User: How can a nanobody grip a site made of exposed strands and polar loops, where greasy side chains lie beside charges and backbone groups that water already satisfies? The target is a DUF6916 family protein from Paenibacillus barengoltzii, possibly one domain of it.

Target sequence: MSKQWGYTTAREWIGDSVLVHPEGEEALSLRLVKVIDKGAAGPYEQFSLLFSGAVDRFLRQGLYRVEHPSVGSALWMLVPVGQDEDGYVYEAAFSISKTAESSKREEKRV

Starting nanobody: QVQLVESGGGVVQPGRSLRLSCAASGSVSSIFTMGWYRQAPGKQRELVASITINIGPTNYADSVKGRFTISRDNSKNTMYLQMNSLKPEDTAVYYCYARKQVRPKDYSDDDYLYWGQGTQVTVSS

The predicted pose of the binder on its target:
């Protein structure tokens, strides 16, 4: 079951891992290395998560079941976007209805 | 900066084939992925096929698997999409794209995605 979360909560997860369950393959741990703010689009906050995976396993672009204590179980689109010394890099992009915390931040900038 | 030039779209009858081409120029050495998206009227844009440069893995949408083949001519920085057994459901504007490599340590807000202008494919009896 997925849990509600957003940009602010995801930033607290930097350094943590999510477990990815590719169909017909062993699970793969992806470590969150960066959270990218893409700004607001009307009532939606937009952001991306960048994950570092393994050097010897490559995930093609697709929908994967992922698990994390703060997310629960959810389906995420993962896109391979690069490679670093720790493995391939994946992006998950989100557009989520603004939370009260996100709305409060925007009001302070005015 | 990467420039992408598409060609090969058109109108064909169901069951026929088309071959799309995408020529890349500019800063092509930093490209990590090339591929095709499509957008049909009233639908969201969807991935059709992609290829990871230098590593080689290909990726296909389930709806085109077994019918479409993505390939590359390394000598000309040109990518192709061979579309066989075309169906009316394949009718869409097809966009070539290229993604530059992203390294988290060197991340910047520069553009990493480049798009062609699109080519229309229409499958109609």
């Amino acid at each position: 079951m997925s849990k509600q979360w957003g940009y602010t909560t995801a930033r607290e997860w930097i350094g943590d891992s999510v477990l990815v369950h590719p169909e017909g393959e062993e699970a793969l741990s992806l470590r969150l290395v960066k959270v990218i703010d893409k700004g607001a689009a009307g009532p939606y906050e937009q952001f991306s998560l960048l994950f570092s995976g393994a050097v010897d396993r490559f995930l093609r672009q697709g929908l994967y079941r992922v698990e994390h204590p703060s997310v629960g179980s959810a389906l995420w689109m993962l896109v391979p976007v690069g490679q670093d010394e720790d493995g391939y890099v994946y992006e998950a992009a989100f557009s989520i209805s603004k939370t009260a915390e996100s709305s409060k931040r925007e009001e302070k900038r005015v | 900066q990467v420039q992408l030039v598409e060609s090969g779209g058109g109108v064909v009858q169901p069951g026929r084939s088309l071959r799309l081409s995408c020529a890349a120029s500019g800063s092509v050495s930093s490209i990590f992925t090339m591929g095709w998206y499509r957008q049909a009227p009233g639908k969201q844009r969807e991935l059709v096929a992609s290829i990871t440069i230098n590593i080689g893995p290909t990726n296909y949408a389930d709806s085109v698997k077994g019918r479409f083949t993505i390939s590359r001519d390394n000598s000309k920085n040109t990518m192709y999409l061979q579309m066989n057994s075309l169906k009316p459901e394949d009718t869409a504007v097809y966009y070539c794209y290229a993604r530059k490599q992203v390294r988290p340590k060197d991340y910047s807000d520069d553009d990493y995605l480049y798009w062609g202008q699109g080519t229309q494919v229409t499958v109609s009896s």

Advisor: In general, a binder must cover nonpolar surface closely and give new partners to the polar groups it buries. Every structure and binding effect described here is computed rather than measured. Numbering runs sequentially along each chain, without an antibody scheme.

User: The first round changes binder Phe32 to Leu and Tyr107 to Phe. Phe32, in CDR1, lies against target Pro80, Val81 and Gly82, and Tyr107, in CDR3, against target Lys34, Ile36 and Leu50. What happens?

Advisor: A large predicted loss, with no reliable placement of the nanobody. Losing either the ring at 32 or the hydroxyl at 107 could be responsible. The starting design remains the current lead.

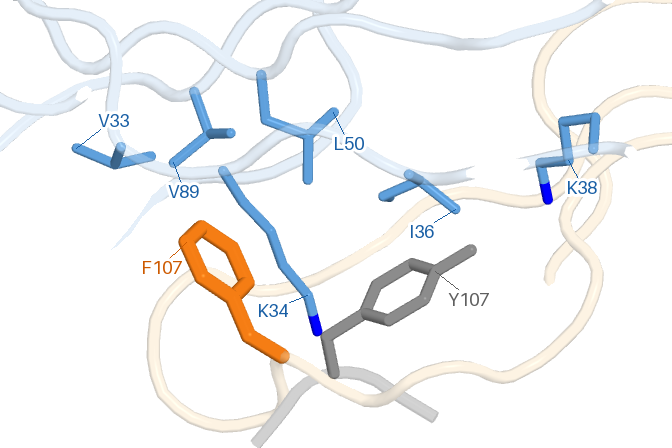
Tyr107 to Phe near target Lys34, Ile36 and Leu50, with the old side chain gray, the new one orange and target residues blue. In every panel, a dashed line is a polar contact in that particular model; the discussion ignores those that don't recur across predictions.

User: What about Thr52 to Arg in CDR2? The threonine touches target Phe58.

Advisor: Computed binding goes down sharply, and the model cannot settle on a complex. A long, charged side chain probably does not fit where threonine meets the ring.

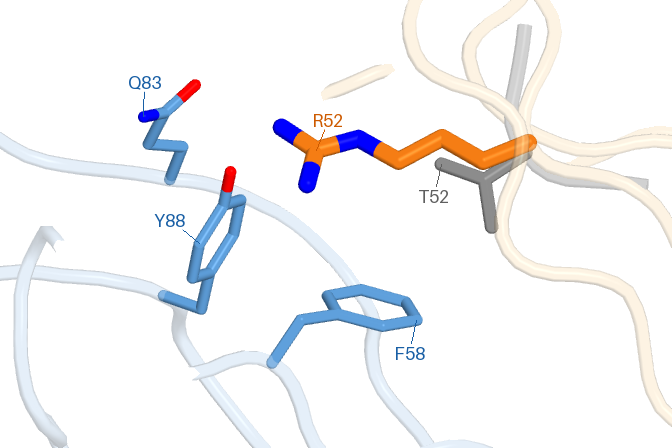
Thr52 to Arg, overlaid on the earlier design's pose, with target Phe58, Gln83 and Tyr88.

User: CDR2's Asn59 touches target Arg60 and Gln61, hydrogen-bonding to Arg60 and to the Gln61 backbone. How does Asn59 to Gln fare?

Advisor: It is a better predicted binder and becomes the current lead. Glutamine still touches both residues and keeps the Gln61 backbone bond, though the Arg60 bond disappears. The extra methylene may seat the amide more comfortably.

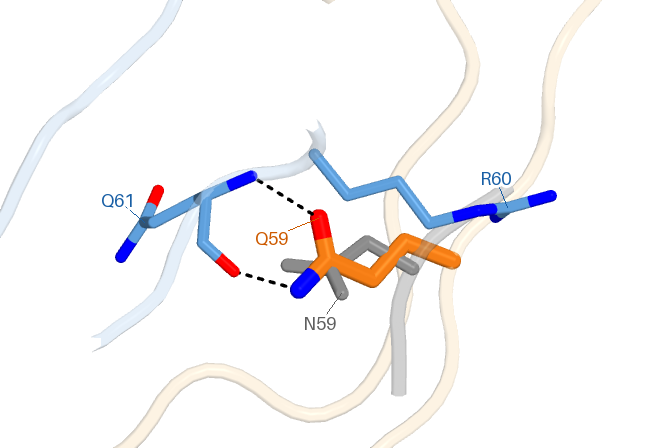
Asn59 to Gln beside target Arg60 and Gln61.

User: And Pro57 to Ile, where the CDR2 proline rests on target Phe58?

Advisor: A predicted gain, so Ile57 joins Gln59 in the current lead. Its partner is still Phe58. A branched hydrocarbon may cover that ring better, or removing proline may relax the loop.

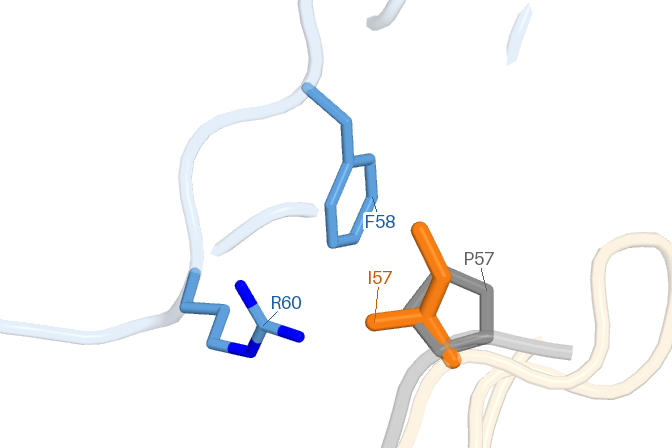
Pro57 to Ile near target Phe58 and Arg60.

User: Next come binder Phe32 to Ser and Pro104 to Trp. Phe32 covers target Pro80 through Gly82, while CDR3's Pro104 touches target Val33 and Val89.

Advisor: The pair underperforms badly in silico and yields no trustworthy pose. Serine removes nonpolar surface and tryptophan adds considerable bulk, so either could disturb the fit.

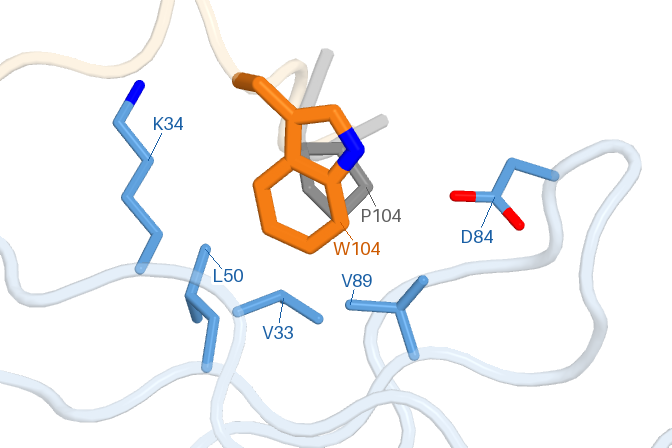
Pro104 to Trp among target Val33, Leu50, Asp84 and Val89.

User: Binder Gln59 touches target Arg60 and Gln61 and bonds to the latter's backbone. What does Gln59 to Ser do?

Advisor: The design is less likely to bind, by the model, so glutamine stays. Serine touches only Arg60. It seems too short to reach Gln61, which both amides manage.

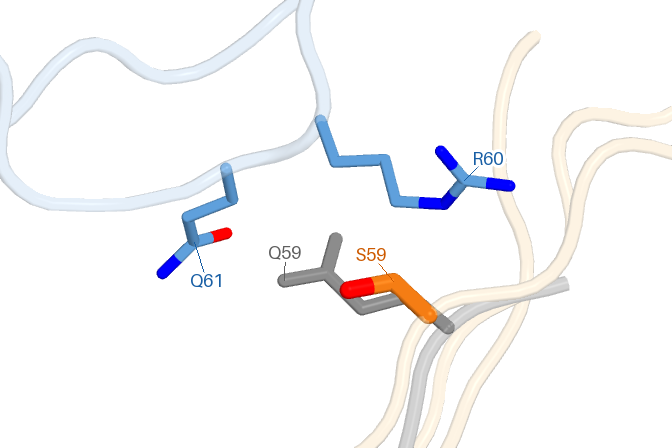
Gln59 to Ser beside target Arg60 and Gln61.

User: Suppose binder Pro104, on target Val33 and Val89, changes to Met.

Advisor: Computed binding is about unchanged, and the current lead keeps proline. Methionine retains both valines, adds target Leu50 and Phe51, and makes a backbone hydrogen bond to target Asp84. Meanwhile, binder Tyr107 loses a hydrogen bond to target Lys38. These effects may cancel, so more contacts need not mean a better design.

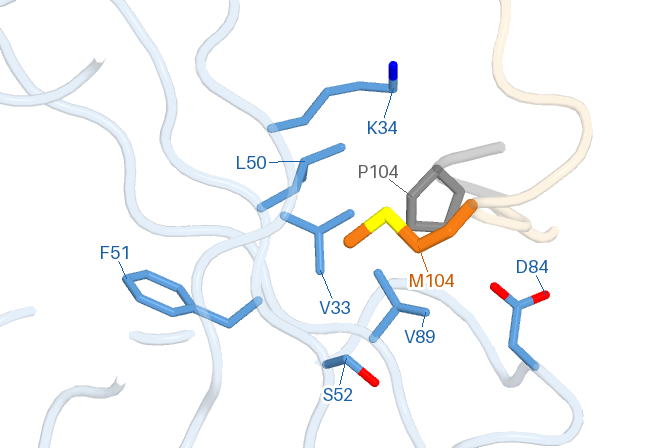
Pro104 to Met among target Val33, Leu50, Phe51, Asp84 and Val89.

User: How about binder Ile57 to Arg, at the contact with target Phe58?

Advisor: That is a predicted loss. Arginine still lies against Phe58, but neighboring binder Thr58 loses its backbone hydrogen bond to target Arg60. Placing a positive charge near Arg60 may unsettle the loop.

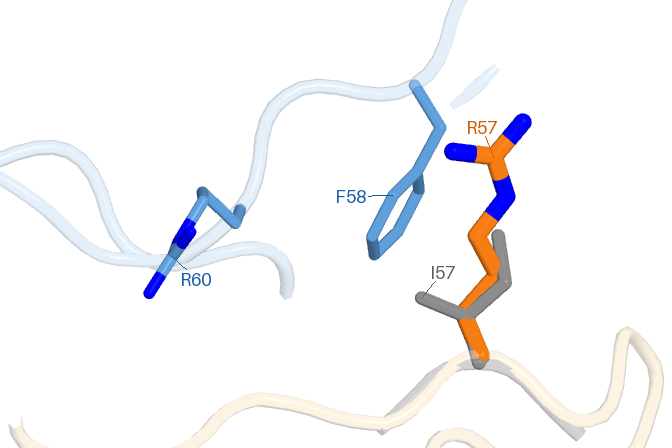
Ile57 to Arg near target Phe58 and Arg60.

User: This round tests binder Phe32 to Leu alone, over target Pro80, Val81 and Gly82.

Advisor: It is a far poorer predicted binder, with no dependable docking. This replacement could therefore account for the first round by itself. A flat ring probably lies over proline and glycine in a way that branched leucine cannot.

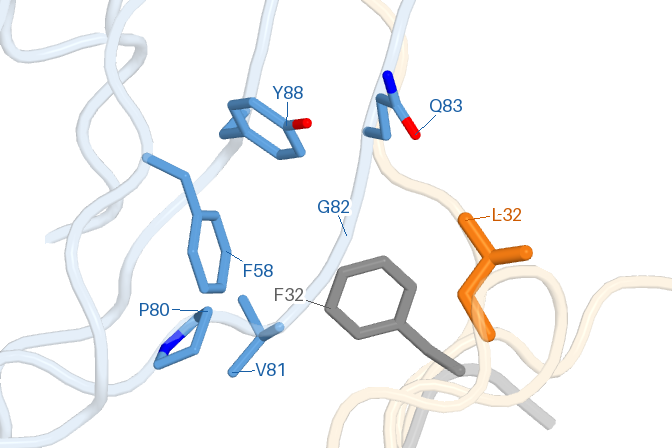
Phe32 to Leu near target Pro80, Val81, Gly82 and Tyr88.

User: CDR3's Arg99 touches target Val81, and in the starting design it also forms a salt bridge with target Glu91. What follows from Arg99 to Leu?

Advisor: Computed binding falls steeply. Leucine still touches Val81, while binder Tyr112 gains a hydrogen bond to Glu91 and binder Leu113 meets target Val110. Those contacts do not explain the loss. The positive charge near Glu91 may matter, although the current lead shows no salt bridge there.

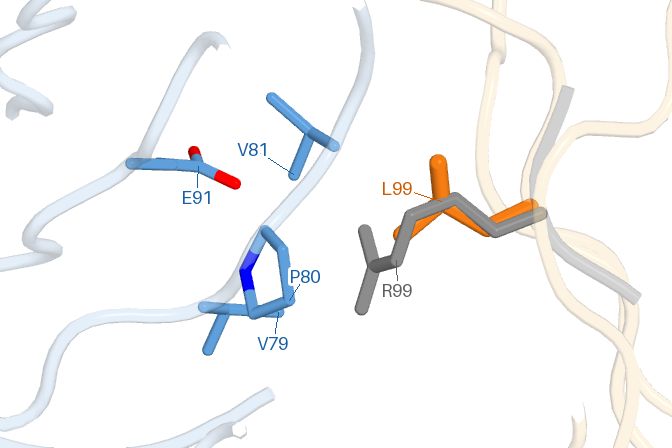
Arg99 to Leu near target Val81 and Glu91.

User: And binder Arg99 to Phe, at that same contact with target Val81?

Advisor: A large predicted loss, and the pose becomes uncertain. With both nonpolar replacements faring poorly, the position appears to need arginine's charge or flexible reach.

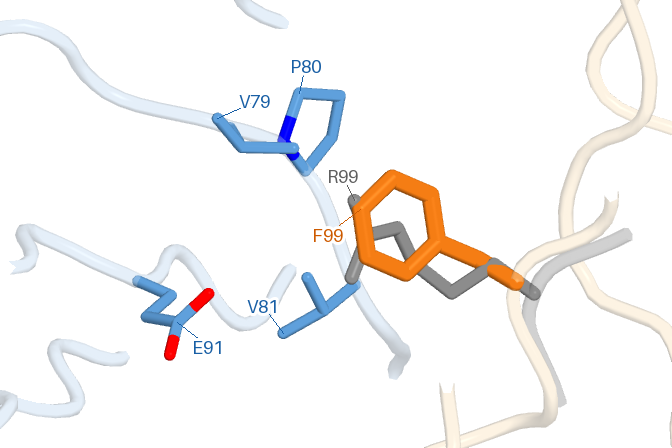
Arg99 to Phe near target Val81 and Glu91.

User: Now take binder Thr58 to Ile with Val102 to Ala. Thr58 makes a backbone bond to target Arg60. CDR3's Val102 touches target Leu50 and Val81 and pairs backbone to backbone with Val81.

Advisor: This variant is much less likely to bind, by the model. Ile58 only grazes Arg60, Ala102 keeps Val81 and the backbone pairing but loses Leu50, and binder Tyr107 lets go of target Lys38. Both loops seem to loosen, so neither replacement can be singled out.

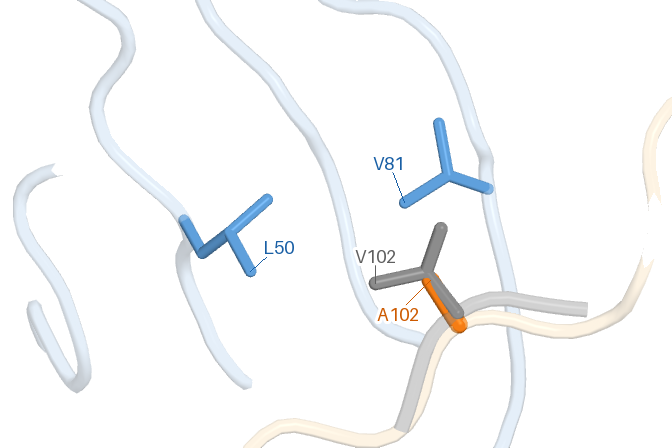
Val102 to Ala near target Leu50 and Val81.

User: CDR1's Thr33 only brushes target Pro80. What about Thr33 to Glu?

Advisor: It underperforms greatly in silico. Glutamate finds no lasting partner. Binder Tyr37 loses its hydrogen bond to target Gln61, binder Gln59 its side-on contact with Gln61, and binder Ile55 its contact with target Phe58. An unpaired charge may be shifting the surrounding interface.

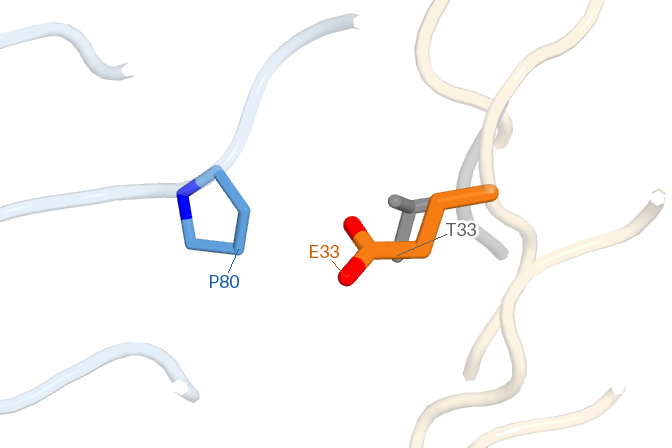
Thr33 to Glu near target Pro80.

User: What if binder Thr58, with its backbone bond to target Arg60, changes to Ser?

Advisor: Computed binding holds about level, and threonine stays. Serine keeps the bond, suggesting that the methyl group contributes little.

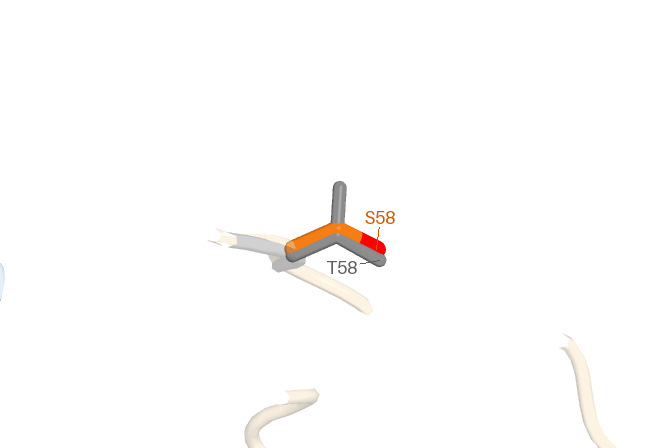
Thr58 to Ser, with no target residue close enough to be drawn.

User: Consider binder Val102 to Leu with Tyr107 to Leu. Val102 meets target Leu50 and Val81, while Tyr107 touches target Lys34 and Ile36 and hydrogen-bonds to target Lys38.

Advisor: There is no clear predicted change, so the current lead stands. Leu102 preserves valine's contacts, including the backbone pairing. Leu107 keeps Lys34 and Ile36 without the Lys38 bond. Nonpolar coverage may suffice at both positions, though the replacements could offset each other.

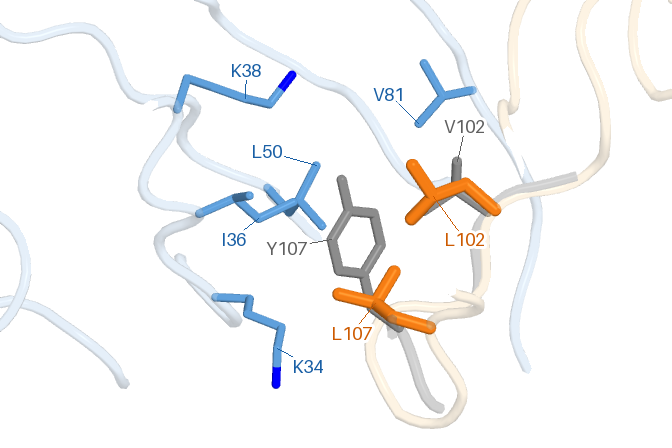
Val102 to Leu and Tyr107 to Leu with target Lys34, Ile36, Lys38, Leu50 and Val81.

User: How does binder Phe32 to Leu fare with Thr58 to Val? The old residues meet target Pro80 through Gly82 and target Arg60, respectively.

Advisor: Computed binding drops heavily, and no convincing complex emerges. Leu32 does that alone, so this says little about Val58.

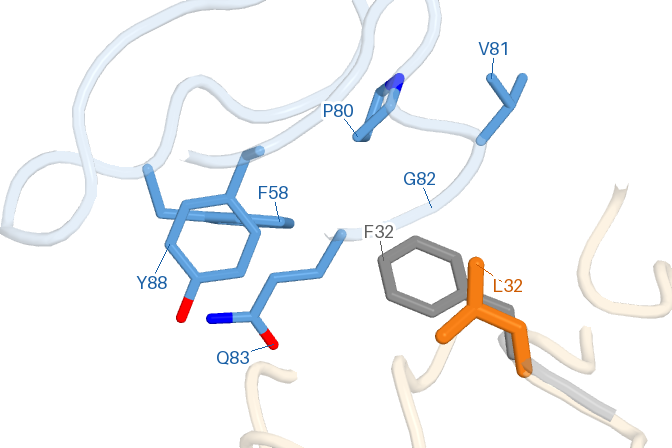
Phe32 to Leu, overlaid on the earlier design's pose, near target Pro80, Val81 and Gly82.

User: Another round pairs Ile55 to Gln in CDR2 with Gln101 to Asn in CDR3. Ile55 touches target Phe58 and Tyr88. Gln101 touches target Gly82 and bonds to the backbone of target Gln83.

Advisor: The pair outperforms in silico and is carried into the current lead. Gln55 leaves Phe58, keeps Tyr88 and hydrogen-bonds to Gln83. Asn101 keeps the backbone bond but leaves Gly82. Binder Phe32 now reaches target Tyr88 and binder Lys105 forms a salt bridge with target Asp86, while binder Tyr107 loses its bond to target Lys38. Two amides engaging Gln83 may anchor this edge better, but their contributions cannot be separated.

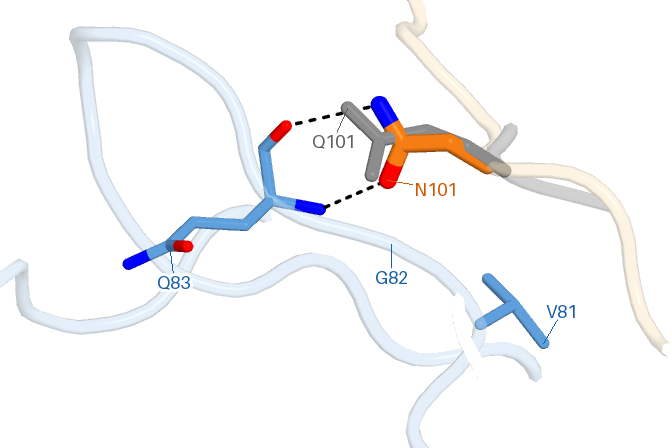
Gln101 to Asn beside target Val81, Gly82 and Gln83.

User: What about binder Arg103 to Pro with Pro104 to His? Arg103 lies against target Asp84, and Pro104 against target Val33 and Val89.

Advisor: The result is a poorer predicted binder. Pro103 hardly reaches Asp84, although His104 keeps both valines, touches target Asp86 and hydrogen-bonds to Asp84. Removing a positive charge beside an acidic loop, or moving the proline, may cost more than histidine returns.

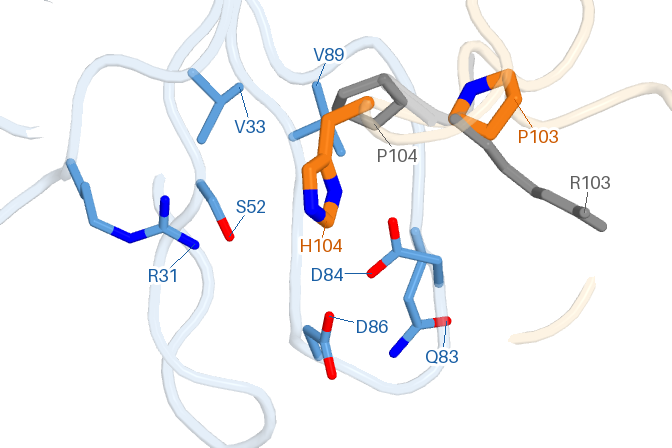
Arg103 to Pro and Pro104 to His near target Val33, Asp84, Asp86 and Val89.

User: Which design comes out best overall?

Advisor: The one carrying Ile55 to Gln, Pro57 to Ile, Asn59 to Gln and Gln101 to Asn. It shows a large predicted gain over the start, with a confidently modelled interface.

Final nanobody: QVQLVESGGGVVQPGRSLRLSCAASGSVSSIFTMGWYRQAPGKQRELVASITINQGITQYADSVKGRFTISRDNSKNTMYLQMNSLKPEDTAVYYCYARKNVRPKDYSDDDYLYWGQGTQVTVSS

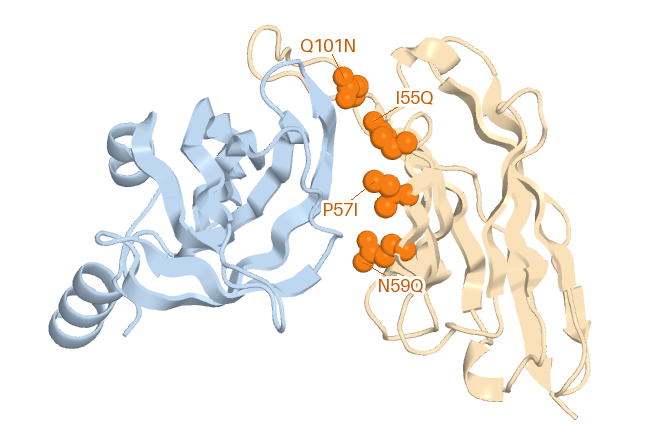
The final complex, with the target pale blue, the binder pale orange and side chains that differ from the start as orange spheres.

User: So what does this target want from a binder?

Advisor: Over target Pro80 through Gly82, the predictions favor an aromatic ring at binder 32. They also favor Arg99 beside target Val81, with a nonpolar residue at 102 pairing with that valine's backbone. Target Phe58 suits compact Thr52 and nonpolar Ile57. Polar groups are best met by amides: Gln59 for the target Gln61 backbone, and Gln55 with Asn101 for target Gln83. In the modelled complex, binder Arg103 and Lys105 face the target's acidic loop from Asp84 to Asp86.

There is some latitude in the binder, with Ser at 58, Met at 104, and Leu at 102 and 107 together. The predictions argue against Leu at 32, Glu at 33, Arg at 52 or 57, Ser at 59, and Leu or Phe at 99.